# Designing a minibinder for a bacterial L,D-TPase domain protein

The target was a bacterial L,D-TPase catalytic domain-containing protein.

Target sequence: MTPTPTDTPTPTDTPTPRPAVSFDYTENPADLANEGRWIDVDLSEQKVVAYEGSDPVQTFIVSTGLPAHPTVTGQFRIYVKLRSTPMAGPGYYLPGVPFTMYFYKGYGLHGTYWHNNFGHPMSHGCVNLSIPDSEWLFGFASVGTLVNIHP

Starting binder sequence: QKYDFSGANLTIEEMKILALEQIEEILEKAKESPGYTEEQVIEIINIALELPEEYKKYKESLQ

Structure prediction before any mutation:
Amino acid sequence: MTPTPTDTPTPTDTPTPRPAVSFDYTENPADLANEGRWIDVDLSEQKVVAYEGSDPVQTFIVSTGLPAHPTVTGQFRIYVKLRSTPMAGPGYYLPGVPFTMYFYKGYGLHGTYWHNNFGHPMSHGCVNLSIPDSEWLFGFASVGTLVNIHP
Amino acid sequence: QKYDFSGANLTIEEMKILALEQIEEILEKAKESPGYTEEQVIEIINIALELPEEYKKYKESLQ
Repeated sequence: MTPTPTDTPTPTDTPTPRPAVSFDYTENPADLANEGRWIDVDLSEQKVVAYEGSDPVQTFIVSTGLPAHPTVTGQFRIYVKLRSTPMAGPGYYLPGVPFTMYFYKGYGLHGTYWHNNFGHPMSHGCVNLSIPDSEWLFGFASVGTLVNIHP
Repeated sequence: QKYDFSGANLTIEEMKILALEQIEEILEKAKESPGYTEEQVIEIINIALELPEEYKKYKESLQ
């Protein structure tokens, strides 16, 4: 007798459909000291800090979303890492975007070959890093790494 | 080699949902983006559709 395809685990046995997402963020790194490696994105300073516990281990100057397309705030987890991927958005197509780590929908942190205006908002919601900085961050982070994004 | 899943603890079902959320965002942007070609949209959607199968292959390689 073949079991039916409807033998789905109970809700208590099913993991959540996606990694935990919270639109609440923290501005205090000590709040995330138990996360191991995690990434802080400071929208006001246009700055990314890589943490181990409460200890900053690297800091990068970045470009986040323009006022019309702001980078979302909250706590997210990287769910895919791609060494190279095309990207597209309103009015553009970008082949071969290096060191891309998506954390929410089509938003991610990635390398940037089309501008050098870091320290100023430039994107449609992603976090733009220089290619060397994105390479370092790519090696630092894993799928599941928390990304805390705050004003 | 294209994907790096090291450290991942997601289920294949979770990866499927994340891929669908990514595709939804691509389609929303395409509705608002006069610069997209259909070929470019299809290319990016296909990459998102690869994600669950590539993750499944990775998980199987660990066994």

Every structure and binding effect described here was predicted by computation, and none was measured.

1. The first mutant put aspartate in place of the binder's Gln22 and phenylalanine in place of Leu51. In the starting design, which served as the baseline, Gln22 on helix 1 lay against target Tyr102 and Lys105, and Leu51 on helix 2 against target Tyr79 and Val80. The mutant was a much poorer predicted binder and could not be placed reliably on the target. Aspartate may have been too short or the ring too bulky, but their effects could not be separated.

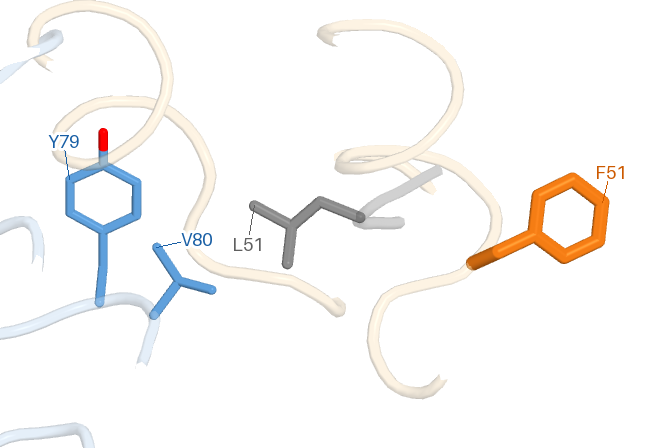
Phenylalanine in place of Leu51 near target Tyr79 and Val80, with the mutant laid onto the earlier pose (old side chain gray, new one orange, target residues blue). Only one of the repeated predictions is pictured each time, with dashes for its possible hydrogen bonds; the text follows the consensus of the predictions, so the two can differ.

2. Next came leucine in place of Glu14, lysine in place of Gln22 and methionine in place of Ile44. Glu14 had touched target Pro17 and Arg18, Gln22 target Tyr102 and Lys105, and Ile44, on helix 2, target Met87 and Ala88. The result was a poorer predicted binder with an uncertain pose. Removing an acid beside the target's arginine may have contributed, though any of the changes could have been responsible.

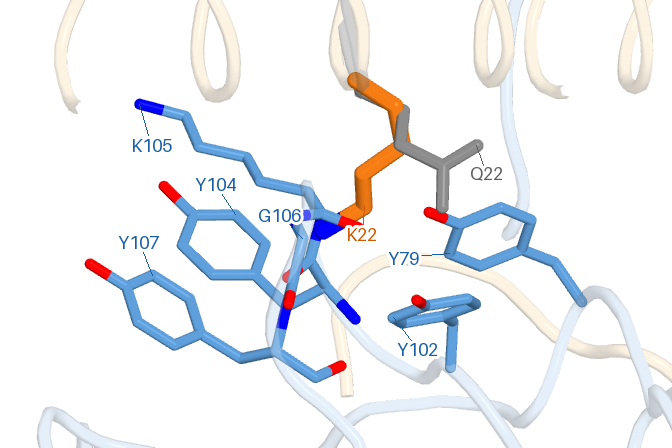
Lysine in place of Gln22, laid onto the earlier pose, with target Tyr102, Lys105 and Tyr107 among its neighbours.

3. Two loop glycines of the binder were changed, with tyrosine in place of Gly7 and threonine in place of Gly35. Gly7 had grazed target Ser142 and Val143, and Gly35 target Gly91. This was a poorer predicted binder than the baseline, and its position was unresolved. Glycine permits backbone angles that other residues resist, so one of the loops may have been strained.

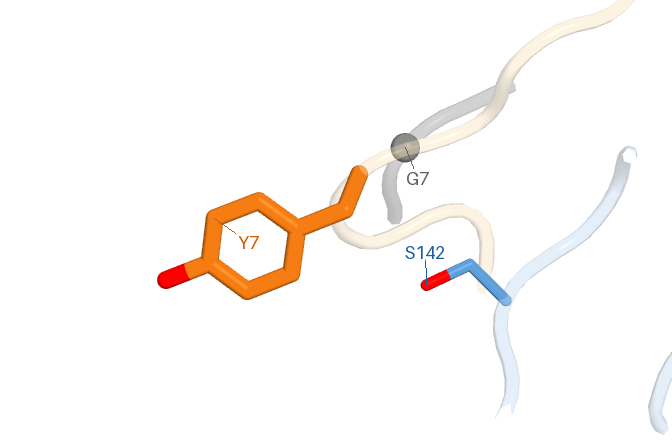
Tyrosine in place of Gly7, shown with target Ser142.

4. This mutant carried aspartate in place of Ser33 and lysine in place of Glu43. Ser33, in the loop between the binder's helices, had hydrogen-bonded to the backbone of target Gly89 and Gly91 and rested on Pro90. Glu43 had met target Pro86 and hydrogen-bonded to Tyr93. The pair made a poorer predicted binder, with no dependable pose. Aspartate cannot donate a hydrogen bond as serine does, and lysine cannot accept one as glutamate does, so either site may have suffered.

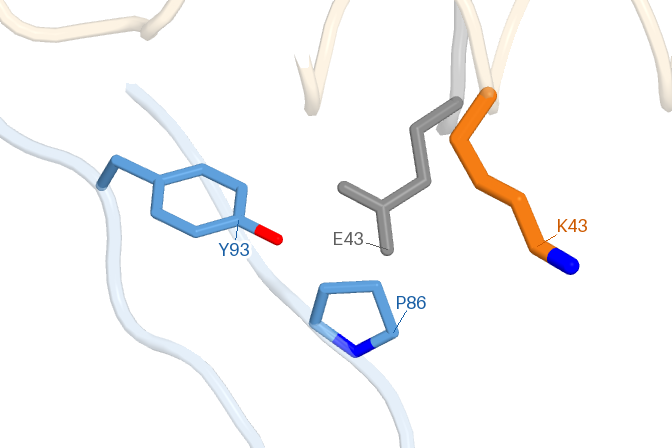
Lysine in place of Glu43, laid onto the earlier pose beside target Pro86 and Tyr93.

5. Lysine in place of Tyr36 was tried alone. This binder loop residue had lain over target Ala88 and Gly89 and hydrogen-bonded to their backbone. The mutant was a far poorer predicted binder and found no convincing position. A flat ring with a hydroxyl can both cover exposed backbone and bond to it, which a flexible, charged chain probably could not reproduce.

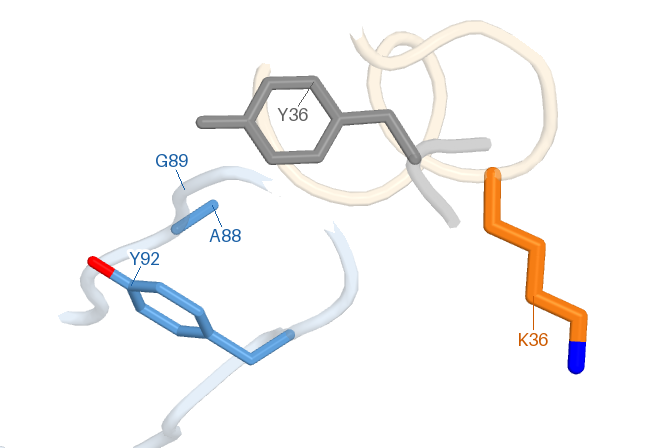
Lysine in place of Tyr36, laid onto the earlier pose near target Ala88, Gly89 and Tyr92.

6. Another single change put tyrosine in place of Phe5, a residue of the binder's N-terminal loop that only brushed target Val143. A poorer predicted binder resulted, without a trustworthy pose. So slight a contact did not explain this, although the added hydroxyl may have disturbed the binder's own packing.

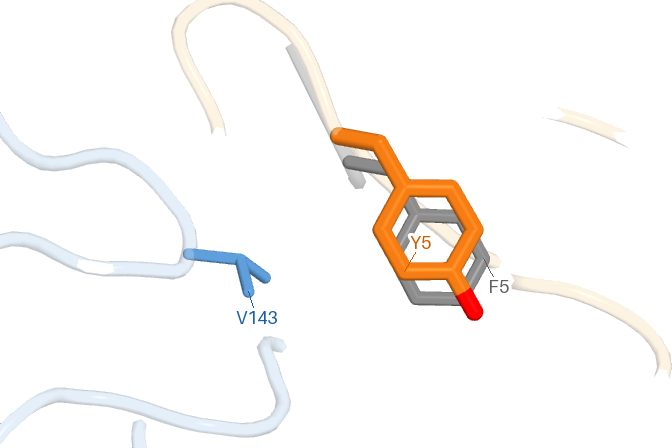
Tyrosine in place of Phe5, shown with target Val143.

7. Helix 1 received isoleucine in place of Leu18 and arginine in place of Gln22. Leu18 had touched target Pro19 and Tyr79, and Gln22 target Tyr102 and Lys105. The mutant was a better predicted binder and became the baseline. Ile18 kept only Tyr79, while Arg22 lay along target Lys105 and Gly106. The binder's Glu25 switched its hydrogen bond from target Tyr107 to the Gly106 backbone, and its Gln40 reached target Ala88, although binder Ser33 and Ile44 lost their links to target Gly91 and Met87, respectively. Arginine's long, flat-ended side chain may have suited this loop, but neither change was tested alone.

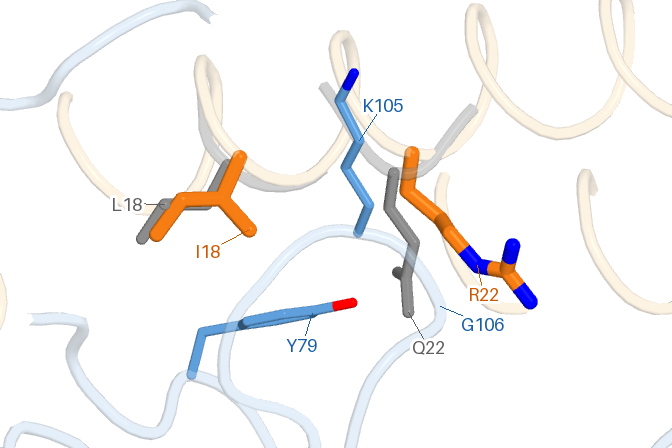
Arginine in place of Gln22 and isoleucine in place of Leu18 near target Tyr79, Lys105 and Gly106, with the old binder laid onto the new pose.

8. The changes here were isoleucine in place of Ala8, methionine in place of Glu21 and methionine in place of Leu51. Ala8 had touched target Val143, and Leu51 target Tyr79 and Val80. Glu21, which had formed a salt bridge with target Arg18 at the start, had no lasting partner in this baseline. Together they gave a much poorer predicted binder whose placement was uncertain. Crowding at Val143, loss of the acid or a looser fit at Tyr79 were all possible causes.

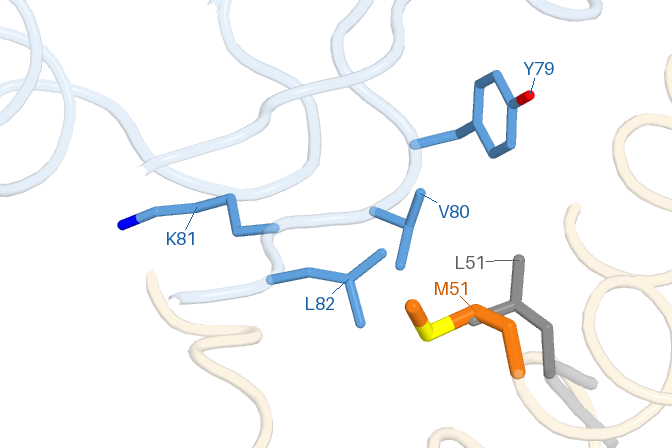
Methionine in place of Leu51, laid onto the earlier pose beside target Tyr79, Val80, Lys81 and Leu82.

9. Alanine in place of Leu10 was paired with tryptophan in place of Arg22. Leu10, just before helix 1, had contacted target Tyr79, Val143 and Gly144, and Arg22 target Lys105 and Gly106. The mutant proved a poorer predicted binder and could not be positioned with confidence. Alanine offered less surface and tryptophan added rigid bulk, and either might have spoiled the fit.

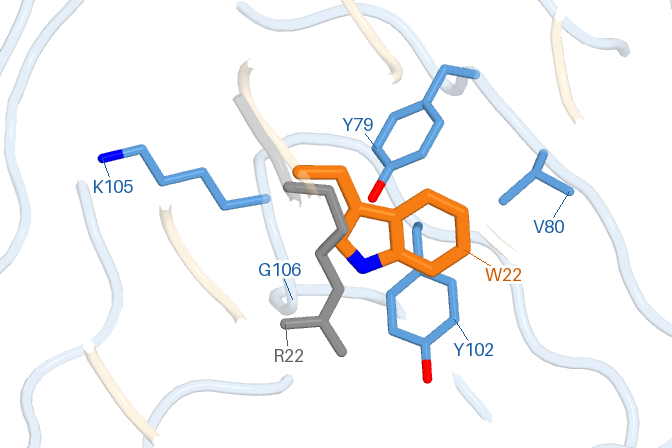
Tryptophan in place of Arg22, laid onto the earlier pose near target Tyr79, Tyr102, Lys105 and Gly106.

10. Asparagine in place of Glu21 was the only change, at a helix 1 position that made no consistent contact in the baseline. It produced a far poorer predicted binder with no reliable pose. The baseline's contacts did not account for this. The negative charge may still have attracted target Arg18, and asparagine is also less favourable in a helix.

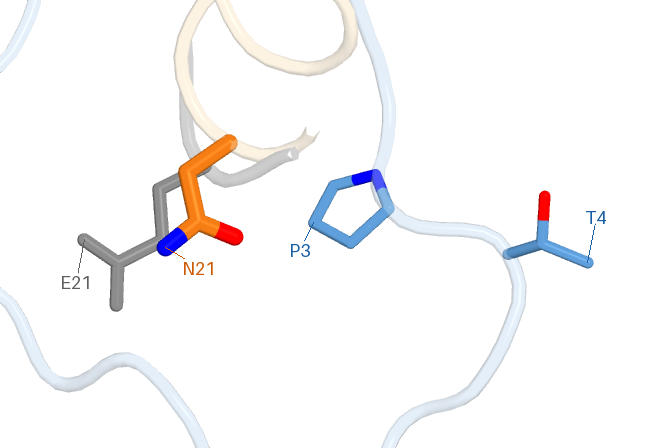
Asparagine in place of Glu21, shown with target Pro3 and Thr4.

11. Further along helix 1, methionine went in place of Lys29, which had only skimmed target Tyr107. This mutant was a better predicted binder and was carried forward. Met29 had no persistent partner, and the binder's Gln40 lost its touch on target Ala88, so the contacts did not explain the gain. Removing a positive charge near the target loop bearing Lys105 may have helped.

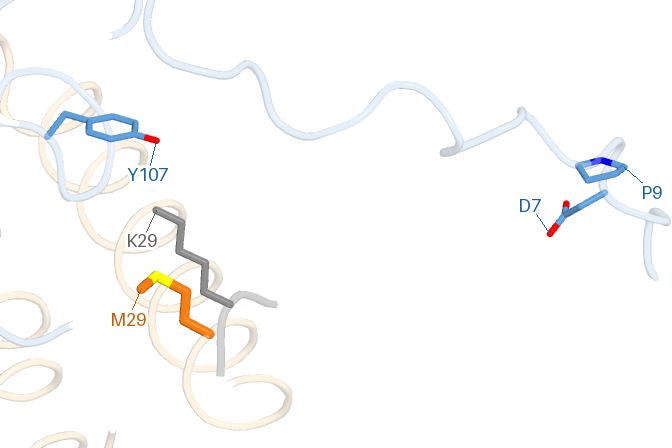
Methionine in place of Lys29, shown with target Asp7, Pro9 and Tyr107.

12. Glycine in place of Lys2 came with aspartate in place of Glu43. In this baseline, the binder's Lys2 lightly touched target Lys81, Leu82 and Arg83, while its Glu43 met target Pro86 and hydrogen-bonded to Tyr93. The outcome was a much poorer predicted binder, with its position in doubt. Glycine could have loosened the binder's N-terminus, or the shorter acid could have fallen short of Tyr93.

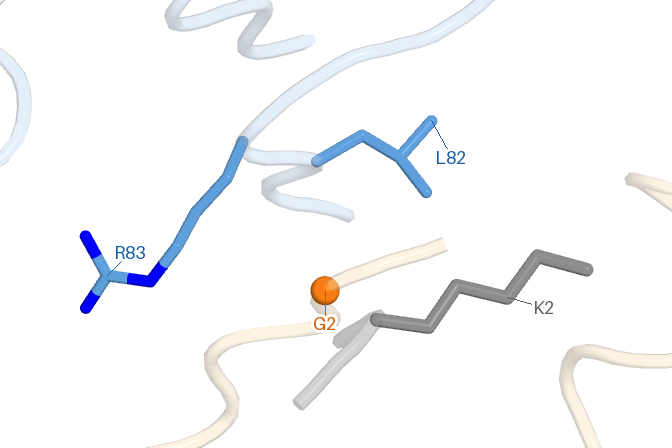
Glycine in place of Lys2, shown with target Leu82 and Arg83.

13. Valine in place of Ile47 removed one carbon from a helix 2 side chain that sat against target Leu82 and Pro86. The mutant was a far poorer predicted binder. Val47 kept both contacts, the binder's Lys2 gained a backbone hydrogen bond with target Arg83, and its Met29 reached target Ala88. However, binder Arg22 left target Lys105 and binder Leu51 left target Tyr79. This suggested a shift in how this particular design sat, more than a local clash.

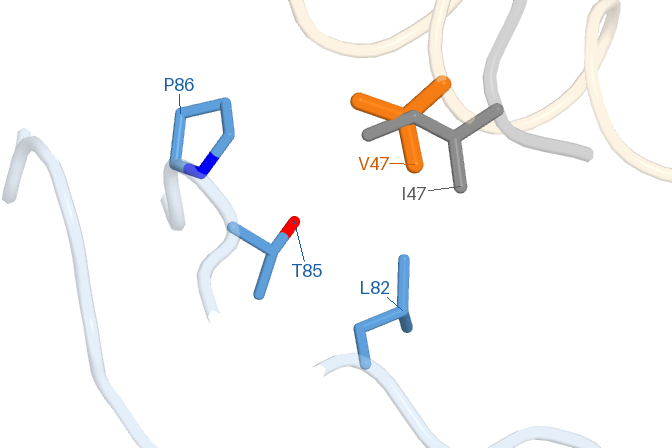
Valine in place of Ile47, shown with target Leu82, Thr85 and Pro86.

14. This mutant had tyrosine in place of Ile18, tyrosine in place of Glu25 and threonine in place of Gly35. Ile18 had contacted target Pro19 and Tyr79, Glu25 had touched target Lys105 and bonded to the Gly106 backbone, and Gly35 had grazed target Gly91 and Tyr92. A better predicted binder emerged and became the baseline. Tyr18 rested on target Tyr79, Tyr25 spread across target Lys105, Gly106 and Tyr107, and Thr35 just brushed target Gly91. The binder's Gln1 and Lys2 gained backbone hydrogen bonds to target Arg83, and Lys2 also settled against target Leu82. Broader coverage by Tyr25 was a plausible reason, though unproven. Thr35, also present in mutant 3, was evidently tolerable here.

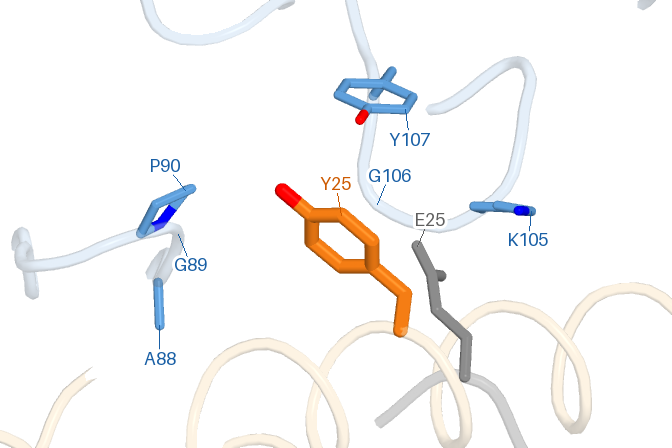
Tyrosine in place of Glu25, with target Ala88 to Pro90 and Lys105 to Tyr107.

15. Phenylalanine in place of Tyr25 was combined with valine in place of Ile47. Tyr25 had covered target Lys105, Gly106 and Tyr107, and Ile47 had touched target Pro86. The mutant was a much better predicted binder and took over as the baseline. Both new residues kept those contacts. The binder's Ser33 and Tyr36 gained hydrogen bonds to the backbone of target Gly89 and Ala88, respectively. Meanwhile, binder Ser6 and Asn9 lost bonds to target Ser142 and Val143, and binder Leu10 left target Tyr79. Dropping the hydroxyl may have let the binder seat more closely. Since the same valine had done badly in mutant 13, either its effect depended on its surroundings or Phe25 outweighed it.

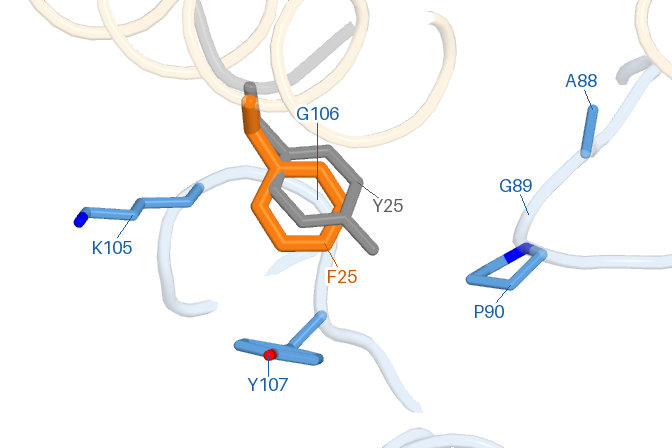
Phenylalanine in place of Tyr25, with target Ala88 to Pro90 and Lys105 to Tyr107.

16. Next were asparagine in place of Thr11 and glutamine in place of Met29. The binder's Thr11 had no regular contact with the target, whereas its Met29 now lay against target Pro90. These changes yielded a poorer predicted binder. Asn11 stayed clear of the target and Gln29 still met Pro90, so the contacts offered no explanation. A polar amide may have suited the proline ring less well than methionine did.

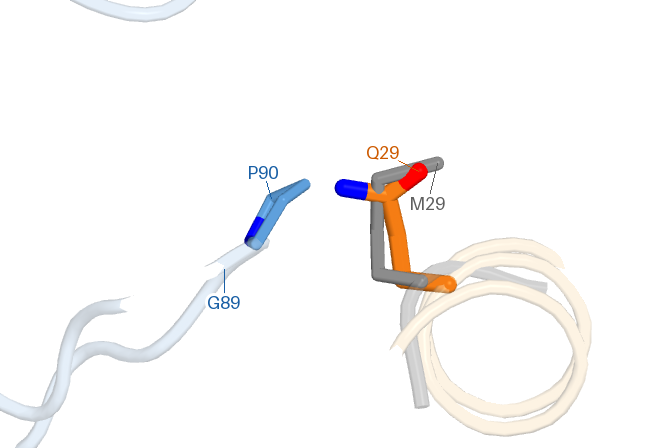
Glutamine in place of Met29, shown with target Gly89 and Pro90.

17. Glutamate in place of Leu10 accompanied leucine in place of Tyr18. Leu10 had touched target Val143, and Tyr18 target Pro19 and Tyr79. As a predicted binder, the mutant was about level with the baseline, which was retained. Glu10 only grazed Val143 and Leu18 kept just Tyr79. The binder's Ser6 gained a backbone hydrogen bond with target Val143, and its Glu43 leaned on target Tyr93, perhaps offsetting the losses.

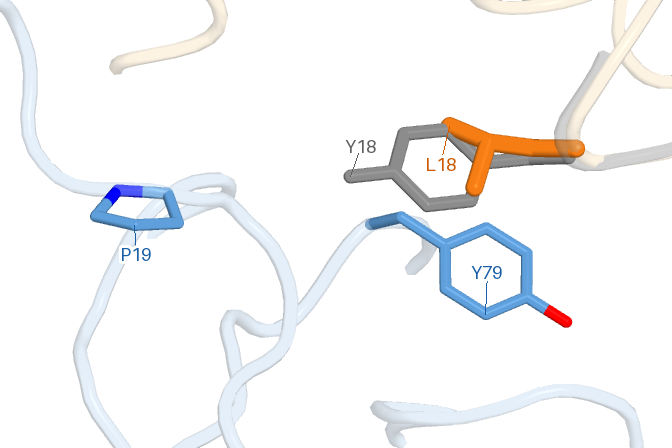
Leucine in place of Tyr18, shown with target Pro19 and Tyr79.

18. The binder received phenylalanine in place of Ile17, methionine in place of Glu21 and lysine in place of Leu51. Ile17 had lain against target Arg18, Glu21 had formed a salt bridge with that same arginine, and Leu51 had contacted target Tyr79 and Val80. This was a far poorer predicted binder, with no credible pose. Losing the acid probably contributed, given mutant 10, although the larger ring or a charge on a hydrophobic patch could also have hurt.

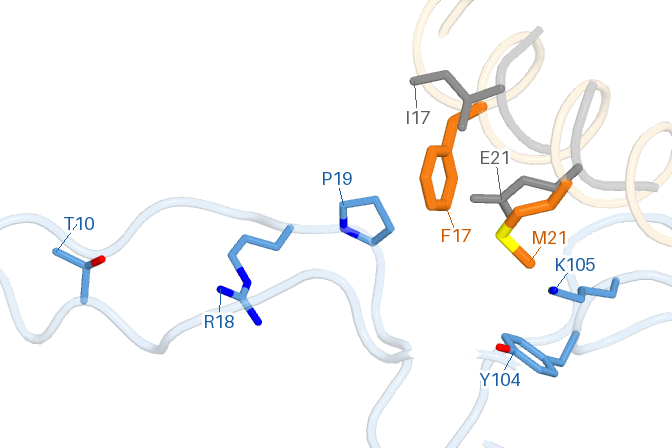
Methionine in place of Glu21 and phenylalanine in place of Ile17, with target Arg18, Pro19, Tyr104 and Lys105 among the residues drawn.

19. Isoleucine went in place of Lys2, which had rested on target Leu82 and shared a backbone hydrogen bond with target Arg83. The mutant was neither a better nor a poorer predicted binder, and the baseline stood. Ile2 preserved both interactions, though binder Tyr18 lost target Pro19 and binder Ser33 lost its bond to target Gly89. Position 2 seemed to depend on its backbone and some aliphatic surface more than on charge.

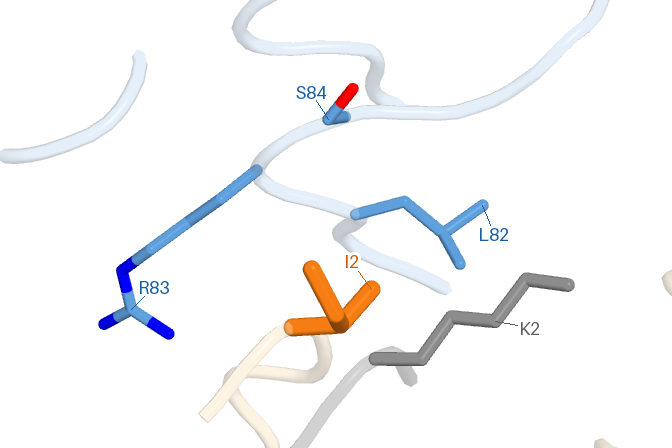
Isoleucine in place of Lys2, shown with target Leu82, Arg83 and Ser84.

The best design overall was mutant 15, a much better predicted binder than the start, with a confidently modelled interface. It differed from the start at Tyr18, Arg22, Phe25, Met29, Thr35 and Val47.

Final binder sequence: QKYDFSGANLTIEEMKIYALERIEFILEMAKESPTYTEEQVIEIINVALELPEEYKKYKESLQ

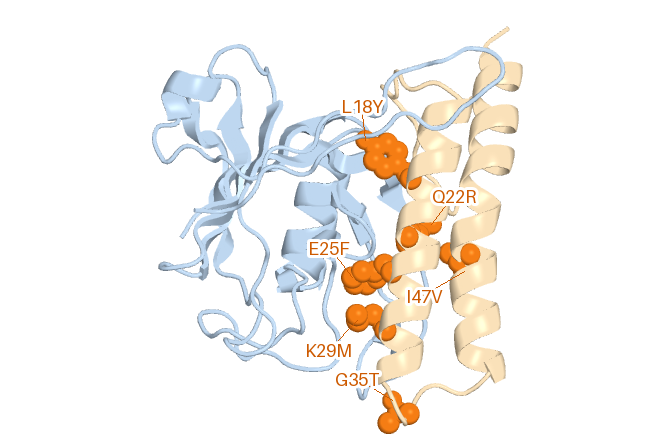
The final complex, with the target pale blue, the binder pale orange and the side chains that differ from the start as orange spheres.

The predictions favoured an extended binder N-terminus hydrogen-bonded along target Lys81 to Arg83, with the binder's Asp4, never varied, forming salt bridges to both basic residues. Binder position 2 accepted lysine or isoleucine, while Phe5 was preferred to tyrosine.

On helix 1, they favoured glutamate at position 21 near target Arg18, and arginine at 22 with phenylalanine at 25 over target Lys105 to Tyr107, although those last two were never isolated. Methionine was preferred at 29, by target Pro90. Position 18 appeared to accept several large hydrophobic or aromatic side chains against target Tyr79.

In the binder's middle loop, the favoured residues were Ser33 and especially Tyr36, bonded to the exposed backbone of target Ala88, Gly89 and Gly91. On helix 2, they were Glu43 reaching target Tyr93, aliphatic residues at 44 and 47 around target Pro86, and Leu51 on target Tyr79 and Val80.

The clearest changes to avoid were lysine at binder position 36 and asparagine at 21. Every mutant replacing Glu43 or Leu51 was also a poorer predicted binder, though always alongside other changes, and valine at 47 was favoured only in the design that also carried Phe25.